User: The target is a DUF3244 domain-containing protein from Parabacteroides.

Target sequence: MKTIKKLGNLILILTISLPCFAKKKVEFKGDFRKWIKTSTSEIPIHGWVEDNNKDLLLEFSTNLGTVQVTVTNSEGEIVYNQSIVTKPSVVISLDEEIREGATVSITDGKNLVYGEI

Starting minibinder: SDEHLSLEELIRRIEEYLAILRQSSSSKVRSYATTLQRQLNLIKEARREPRVMAMMLYKLVKRLARQELAARAAAQ

The two are predicted to dock like this:
Amino acid sequence: MKTIKKLGNLILILTISLPCFAKKKVEFKGDFRKWIKTSTSEIPIHGWVEDNNKDLLLEFSTNLGTVQVTVTNSEGEIVYNQSIVTKPSVVISLDEEIREGATVSITDGKNLVYGEI
Amino acid sequence: SDEHLSLEELIRRIEEYLAILRQSSSSKVRSYATTLQRQLNLIKEARREPRVMAMMLYKLVKRLARQELAARAAAQ
């Protein structure tokens, strides 16, 4: 049943792709020069707002130690302000939806980056 | 409207807004002012994208300071 398998594979591909369309990438910008040890200019932090709009996923490509994460909603209220120990993947769950215009800041007291949602 | 402000002008305005927040009767708002002052100090020493970071901090402290002043006016 090649036609059925091809159609099933197409449906699977589309299903797998749906989570990617639901996530919103958080593009971090700032001064992270003390986090990088090589000639690379790549920021070692990536972020996404999960499709439930309440979880902020942070990925740290290297150990940055302890960082303070501050999340500010689009109305100017700080809704998260805590220090975390960096791991390859960290999920921050908020009590409210992360809407467009929210801001994430990450600092270890030497480096500082911002992401706008 | 504010997209053309220089880094120096952004810093000056952020400092004015932080001064407003530091005088809040709310300990929560005063704590925010401390956190955001530390971010401003890092921006002043930054060698990468200081103006981008300053613009983001400026938008935040401006909004917070306006809310603080409105709260003070309502309390009178």

All structures and outcomes here are computed predictions, not assay measurements.

How does the candidate with Q39T and L64T fare?

Model: Binder Gln39, in helix 2, hydrogen-bonds to target Ser105 and Tyr114 and touches Leu112; binder Leu64, in helix 3, meets target Gly76. The pair scores far below the start. No reliable pose emerges. Threonine may be too short for those hydrogen bonds, though either mutation could be responsible.

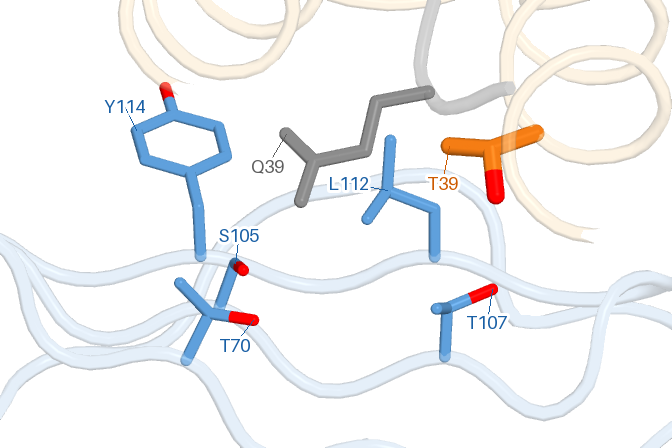
Q39T near target Ser105 and Tyr114, with the old side chain gray, the new one orange and target residues blue. The close-ups each come from a single predicted structure, whose polar contacts are dashed; the discussion ignores those that don't recur across predictions.

User: What about R47G?

Model: Arg47, in the binder's loop, makes a backbone hydrogen bond to target Asp31 and lies against the like-charged Arg33. Glycine is predicted to destabilize the complex greatly. The bond survives, but the Arg33 contact goes. Lost packing and a looser loop probably outweigh any relief from repulsion.

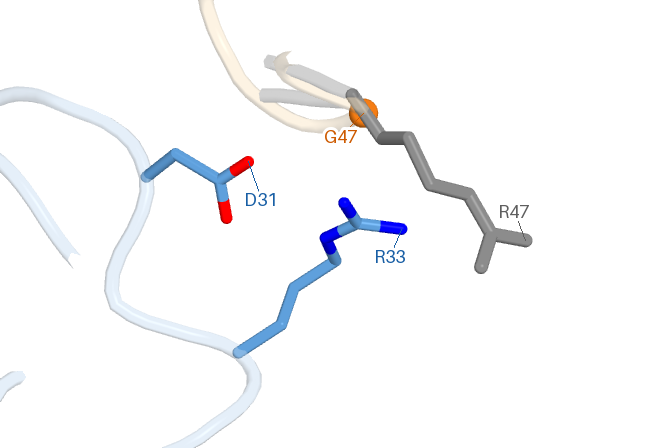
R47G beside target Asp31 and Arg33.

User: And L42I?

Model: Leu42, in binder helix 2, rests against target Gly109, Lys110 and Leu112. Isoleucine comes out ahead in the prediction and is carried forward. It keeps the Gly109 and Leu112 contacts, while binder Arg48 gains a backbone hydrogen bond to target Asp31. The different branching may seat the neighboring loop better.

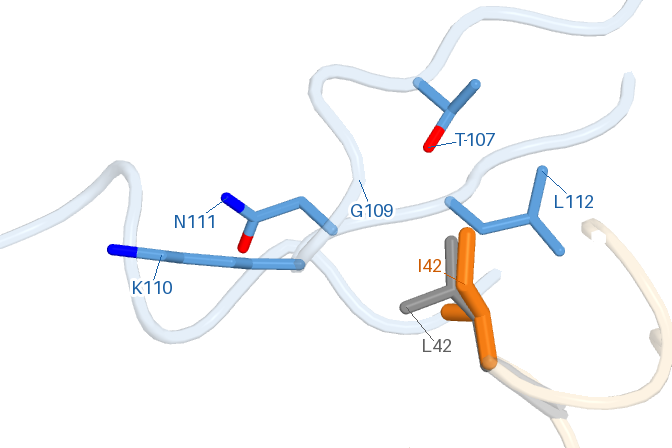
L42I among target Gly109, Lys110 and Leu112.

User: What do Y32P and E49L do together?

Model: Binder Tyr32, in helix 2, touches target Glu77 and Ile78; binder Glu49, in the loop, meets target Gly30. The modelled interaction gets much weaker. Proline retains only Ile78, leucine grazes Gly30, and binder Lys28 loses its salt bridge to target Glu77. Proline may distort the helix, but its effect is not isolated.

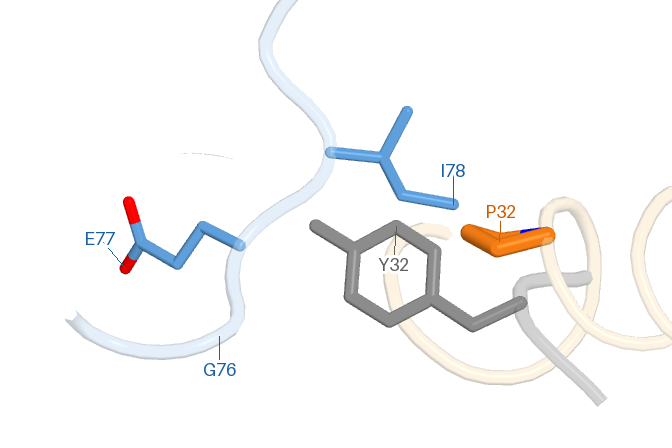
Y32P near target Glu77 and Ile78.

User: How does A46M compare?

Model: Ala46, in the binder's loop, sits against target Asp31. Methionine underperforms badly in silico. There is no dependable pose to inspect, but a long side chain plausibly crowds this spot.

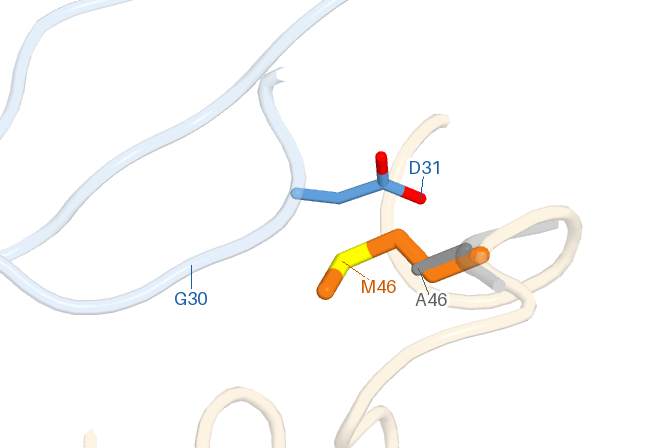
A46M beside target Gly30 and Asp31.

User: What happens with I42E?

Model: Binder Ile42 contacts target Gly109 and Leu112. This candidate scores far below the best design so far. Its placement is uncertain; burying a charge against leucine would likely be costly.

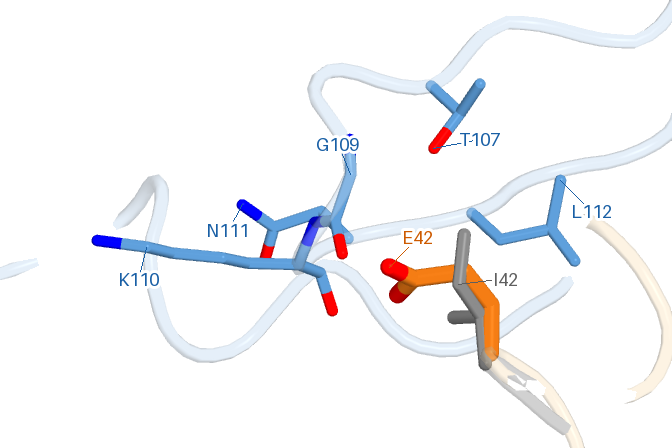
I42E overlaid on the earlier pose, near target Gly109 and Leu112.

User: And R48V?

Model: The binder's loop residue Arg48 spans target Asp31, Phe32 and Arg33, with its backbone bonded to Asp31. Valine comes out far behind in the prediction. Both that bond and the Phe32 contact disappear, suggesting that valine covers too little of this surface.

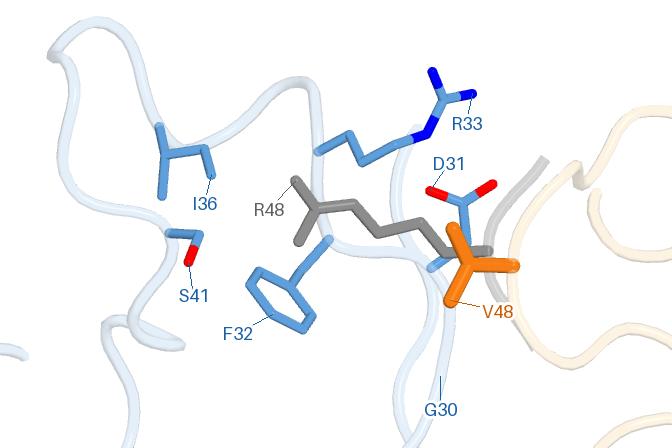
R48V alongside target Asp31, Phe32 and Arg33.

User: What does L60H do?

Model: Leu60, in binder helix 3, lies against target Thr72 and Gly76. With histidine, the modelled interaction weakens sharply. Only Thr72 stays in contact, and binder Lys28 and Arg63 lose contacts too. The rigid ring may fit awkwardly and shift the binder.

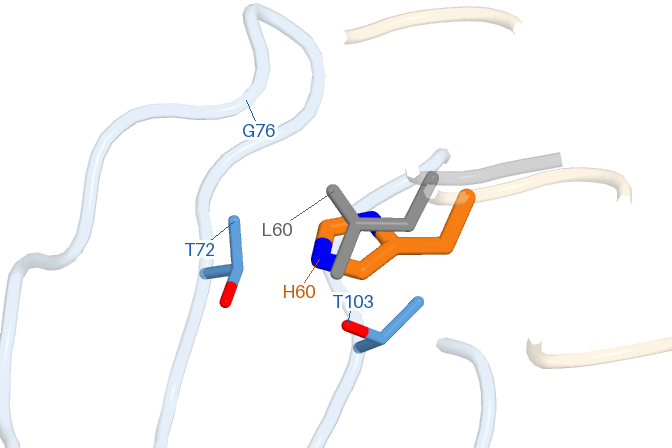
L60H near target Thr72, Gly76 and Thr103.

User: How about K28E with M56I?

Model: Binder Lys28, in helix 2, forms a salt bridge with target Glu77; binder Met56, in helix 3, touches target Tyr114 and Glu116. The combination is predicted to destabilize the complex severely. No trustworthy pose results. Charge repulsion and the loss of methionine's reach could each contribute.

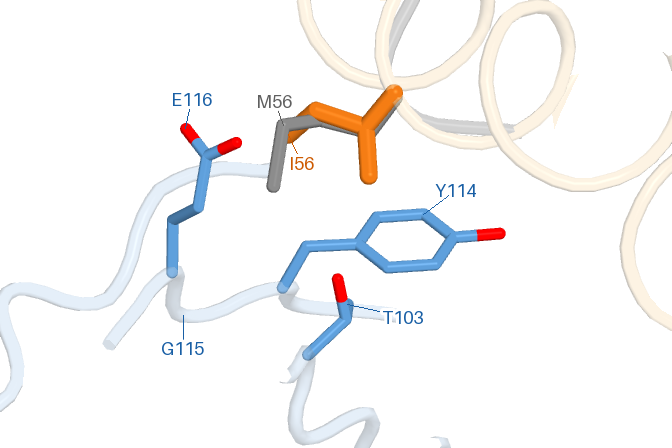
M56I overlaid on the earlier pose, near target Tyr114 and Glu116.

User: What does L60N do?

Model: Binder Leu60 again starts against target Thr72 and Gly76. Asparagine scores far above it and is kept. It still touches Thr72 and adds a hydrogen bond to target Thr103, while binder Met56 and Arg63 gain contacts. Since histidine is also polar, the benefit probably depends on the compact amide fitting beside these threonines.

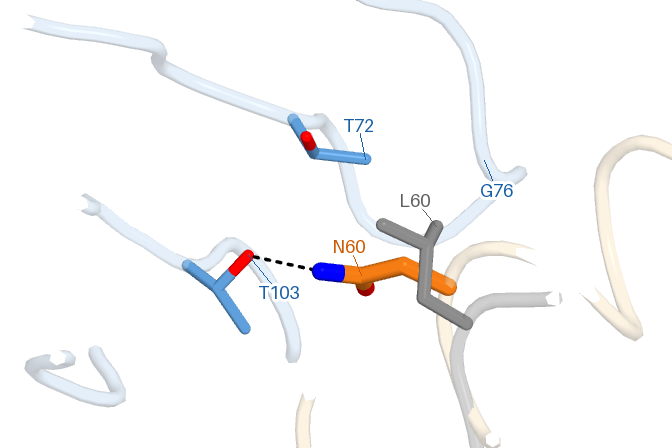
L60N near target Thr72, Gly76 and Thr103.

User: And Y32W with R48I?

Model: Binder Tyr32 now touches target Ile78 and hydrogen-bonds to its backbone; binder Arg48 lies along target Gly30 through Arg33. The prediction is essentially unchanged, and neither mutation is kept. Tryptophan contacts target Glu77 and Ile78 without the bond, while isoleucine touches Asp31 and Arg33 and bonds to Asp31 through its own backbone. Gains and losses may cancel.

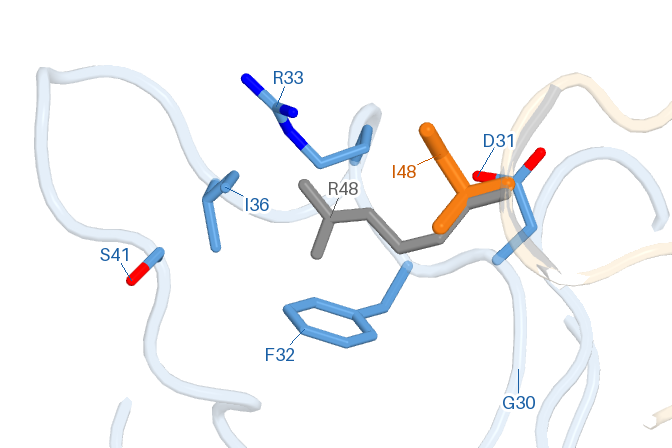
R48I alongside target Gly30 through Arg33.

User: How does R63Y fare?

Model: Arg63, in binder helix 3, hydrogen-bonds to the backbones of target Ser74 and Gly101 and touches Ser74 through Gly76. Tyrosine underperforms in silico. It lies along target Glu75 through Glu77 but makes neither bond, so arginine's reach and multiple donors appear more useful than a ring.

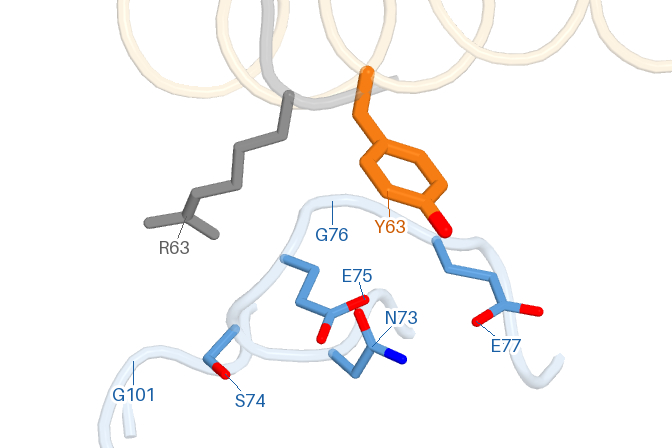
R63Y near target Ser74, Glu75 and Gly101.

User: What about Q67N?

Model: Gln67, in binder helix 3, hydrogen-bonds to the backbone of target Glu75. The candidate scores about level with the best design so far, so glutamine stays. Asparagine makes the same bond, which suggests either amide length serves.

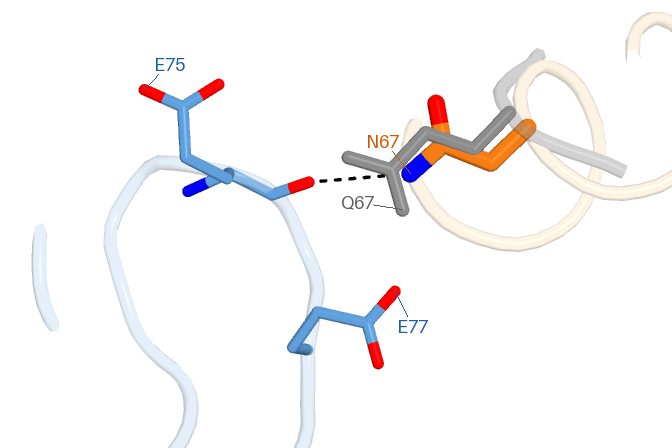
Q67N near target Glu75 and Glu77.

User: And R47P?

Model: Binder Arg47 touches target Arg33 and bonds through its backbone to Asp31. Proline comes out behind in the prediction. It touches Asp31 but loses the bond and the Arg33 contact, perhaps because its ring constrains the loop and removes the backbone NH.

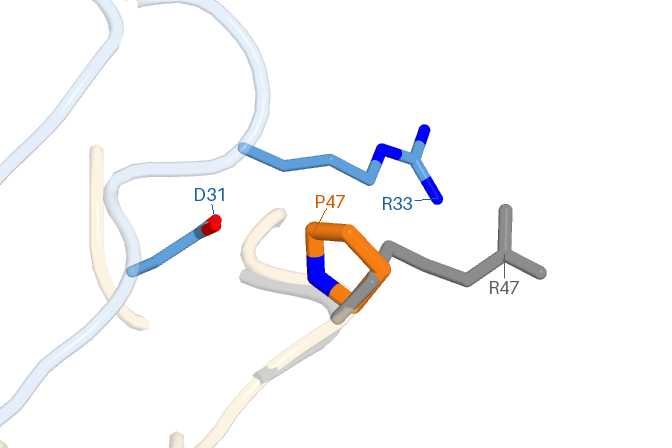
R47P beside target Asp31 and Arg33.

User: What happens with R47M and E49D?

Model: Binder Arg47 has those same contacts, while binder Glu49 touches target Gly30 and hydrogen-bonds to its backbone. The modelled interaction becomes far weaker. The pose is too uncertain to explain why, and neither mutation can be singled out.

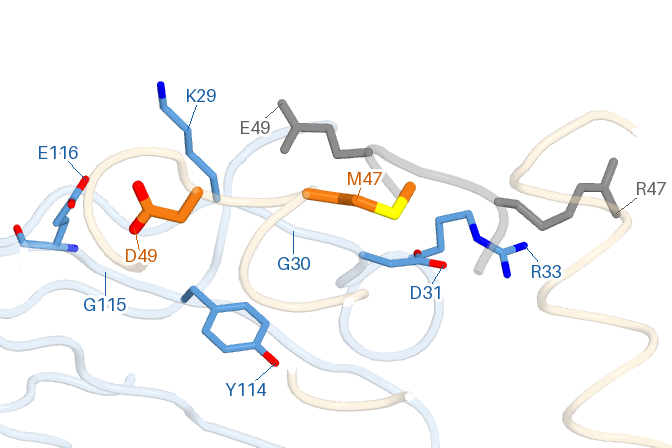
R47M and E49D overlaid on the earlier pose, near target Gly30, Asp31 and Arg33.

User: How do Y32A and L64Y compare?

Model: Binder Tyr32 touches and hydrogen-bonds to target Ile78; binder Leu64 meets target Gly76. Together the mutations are predicted to stabilize the complex, and both carry forward. Alanine still touches Ile78, now joined by binder Thr35, and the new tyrosine covers target Gly76 and Glu77. Broader packing may outweigh the hydrogen bonds lost at binder positions 32 and 67, though the credit cannot be divided.

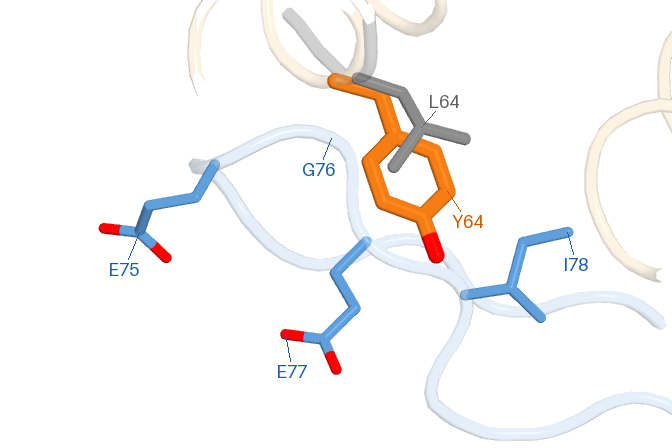
L64Y near target Gly76 and Glu77.

User: And I43F?

Model: Ile43, in binder helix 2, leans on target Leu112. Phenylalanine scores below the best design so far. It only brushes Leu112, and binder Glu49 loses its hydrogen bond to target Gly30. The bulkier ring may fit poorly and disturb the loop.

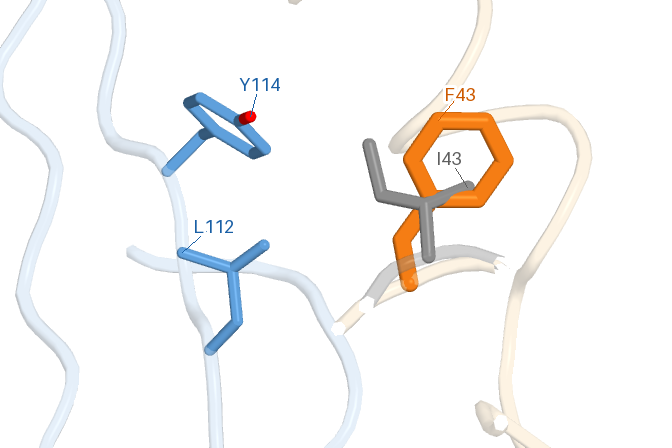
I43F near target Leu112 and Tyr114.

User: Which design ranks highest overall?

Model: The one carrying Y32A, L42I, L60N and L64Y, which comes out far ahead of the start in the prediction.

Its sequence: SDEHLSLEELIRRIEEYLAILRQSSSSKVRSAATTLQRQLNIIKEARREPRVMAMMLYKNVKRYARQELAARAAAQ

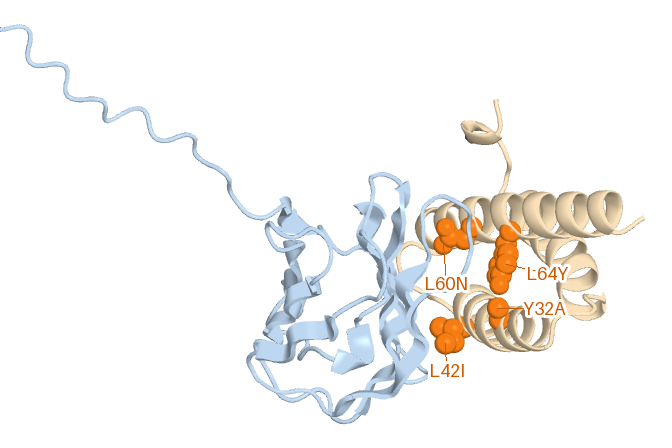
The final complex, with the target pale blue, the binder pale orange and side chains that differ from the start as orange spheres.

User: What does this target want from a binder?

Model: In binder helix 2, the predictions favor aliphatic side chains at 42 and 43 against target Leu112, beside binder Gln39 bonding to target Ser105 and Tyr114. Binder position 32 can be small, at least alongside Tyr64.

In the binder's loop, they favor a small residue at 46, arginines at 47 and 48, and glutamate at 49, following target Gly30 through Arg33 with packing and backbone hydrogen bonds.

In helix 3, the favored design places methionines at 53 and 56 against target Tyr114, a compact amide at 60 for target Thr103, arginine at 63 for the backbones of target Ser74 and Gly101, and tyrosine at 64 over target Gly76 and Glu77.

On the binder, the predictions discourage glutamate at 42, extra bulk at 43 or 46, glycine or proline at 47, valine at 48, histidine at 60 and tyrosine at 63.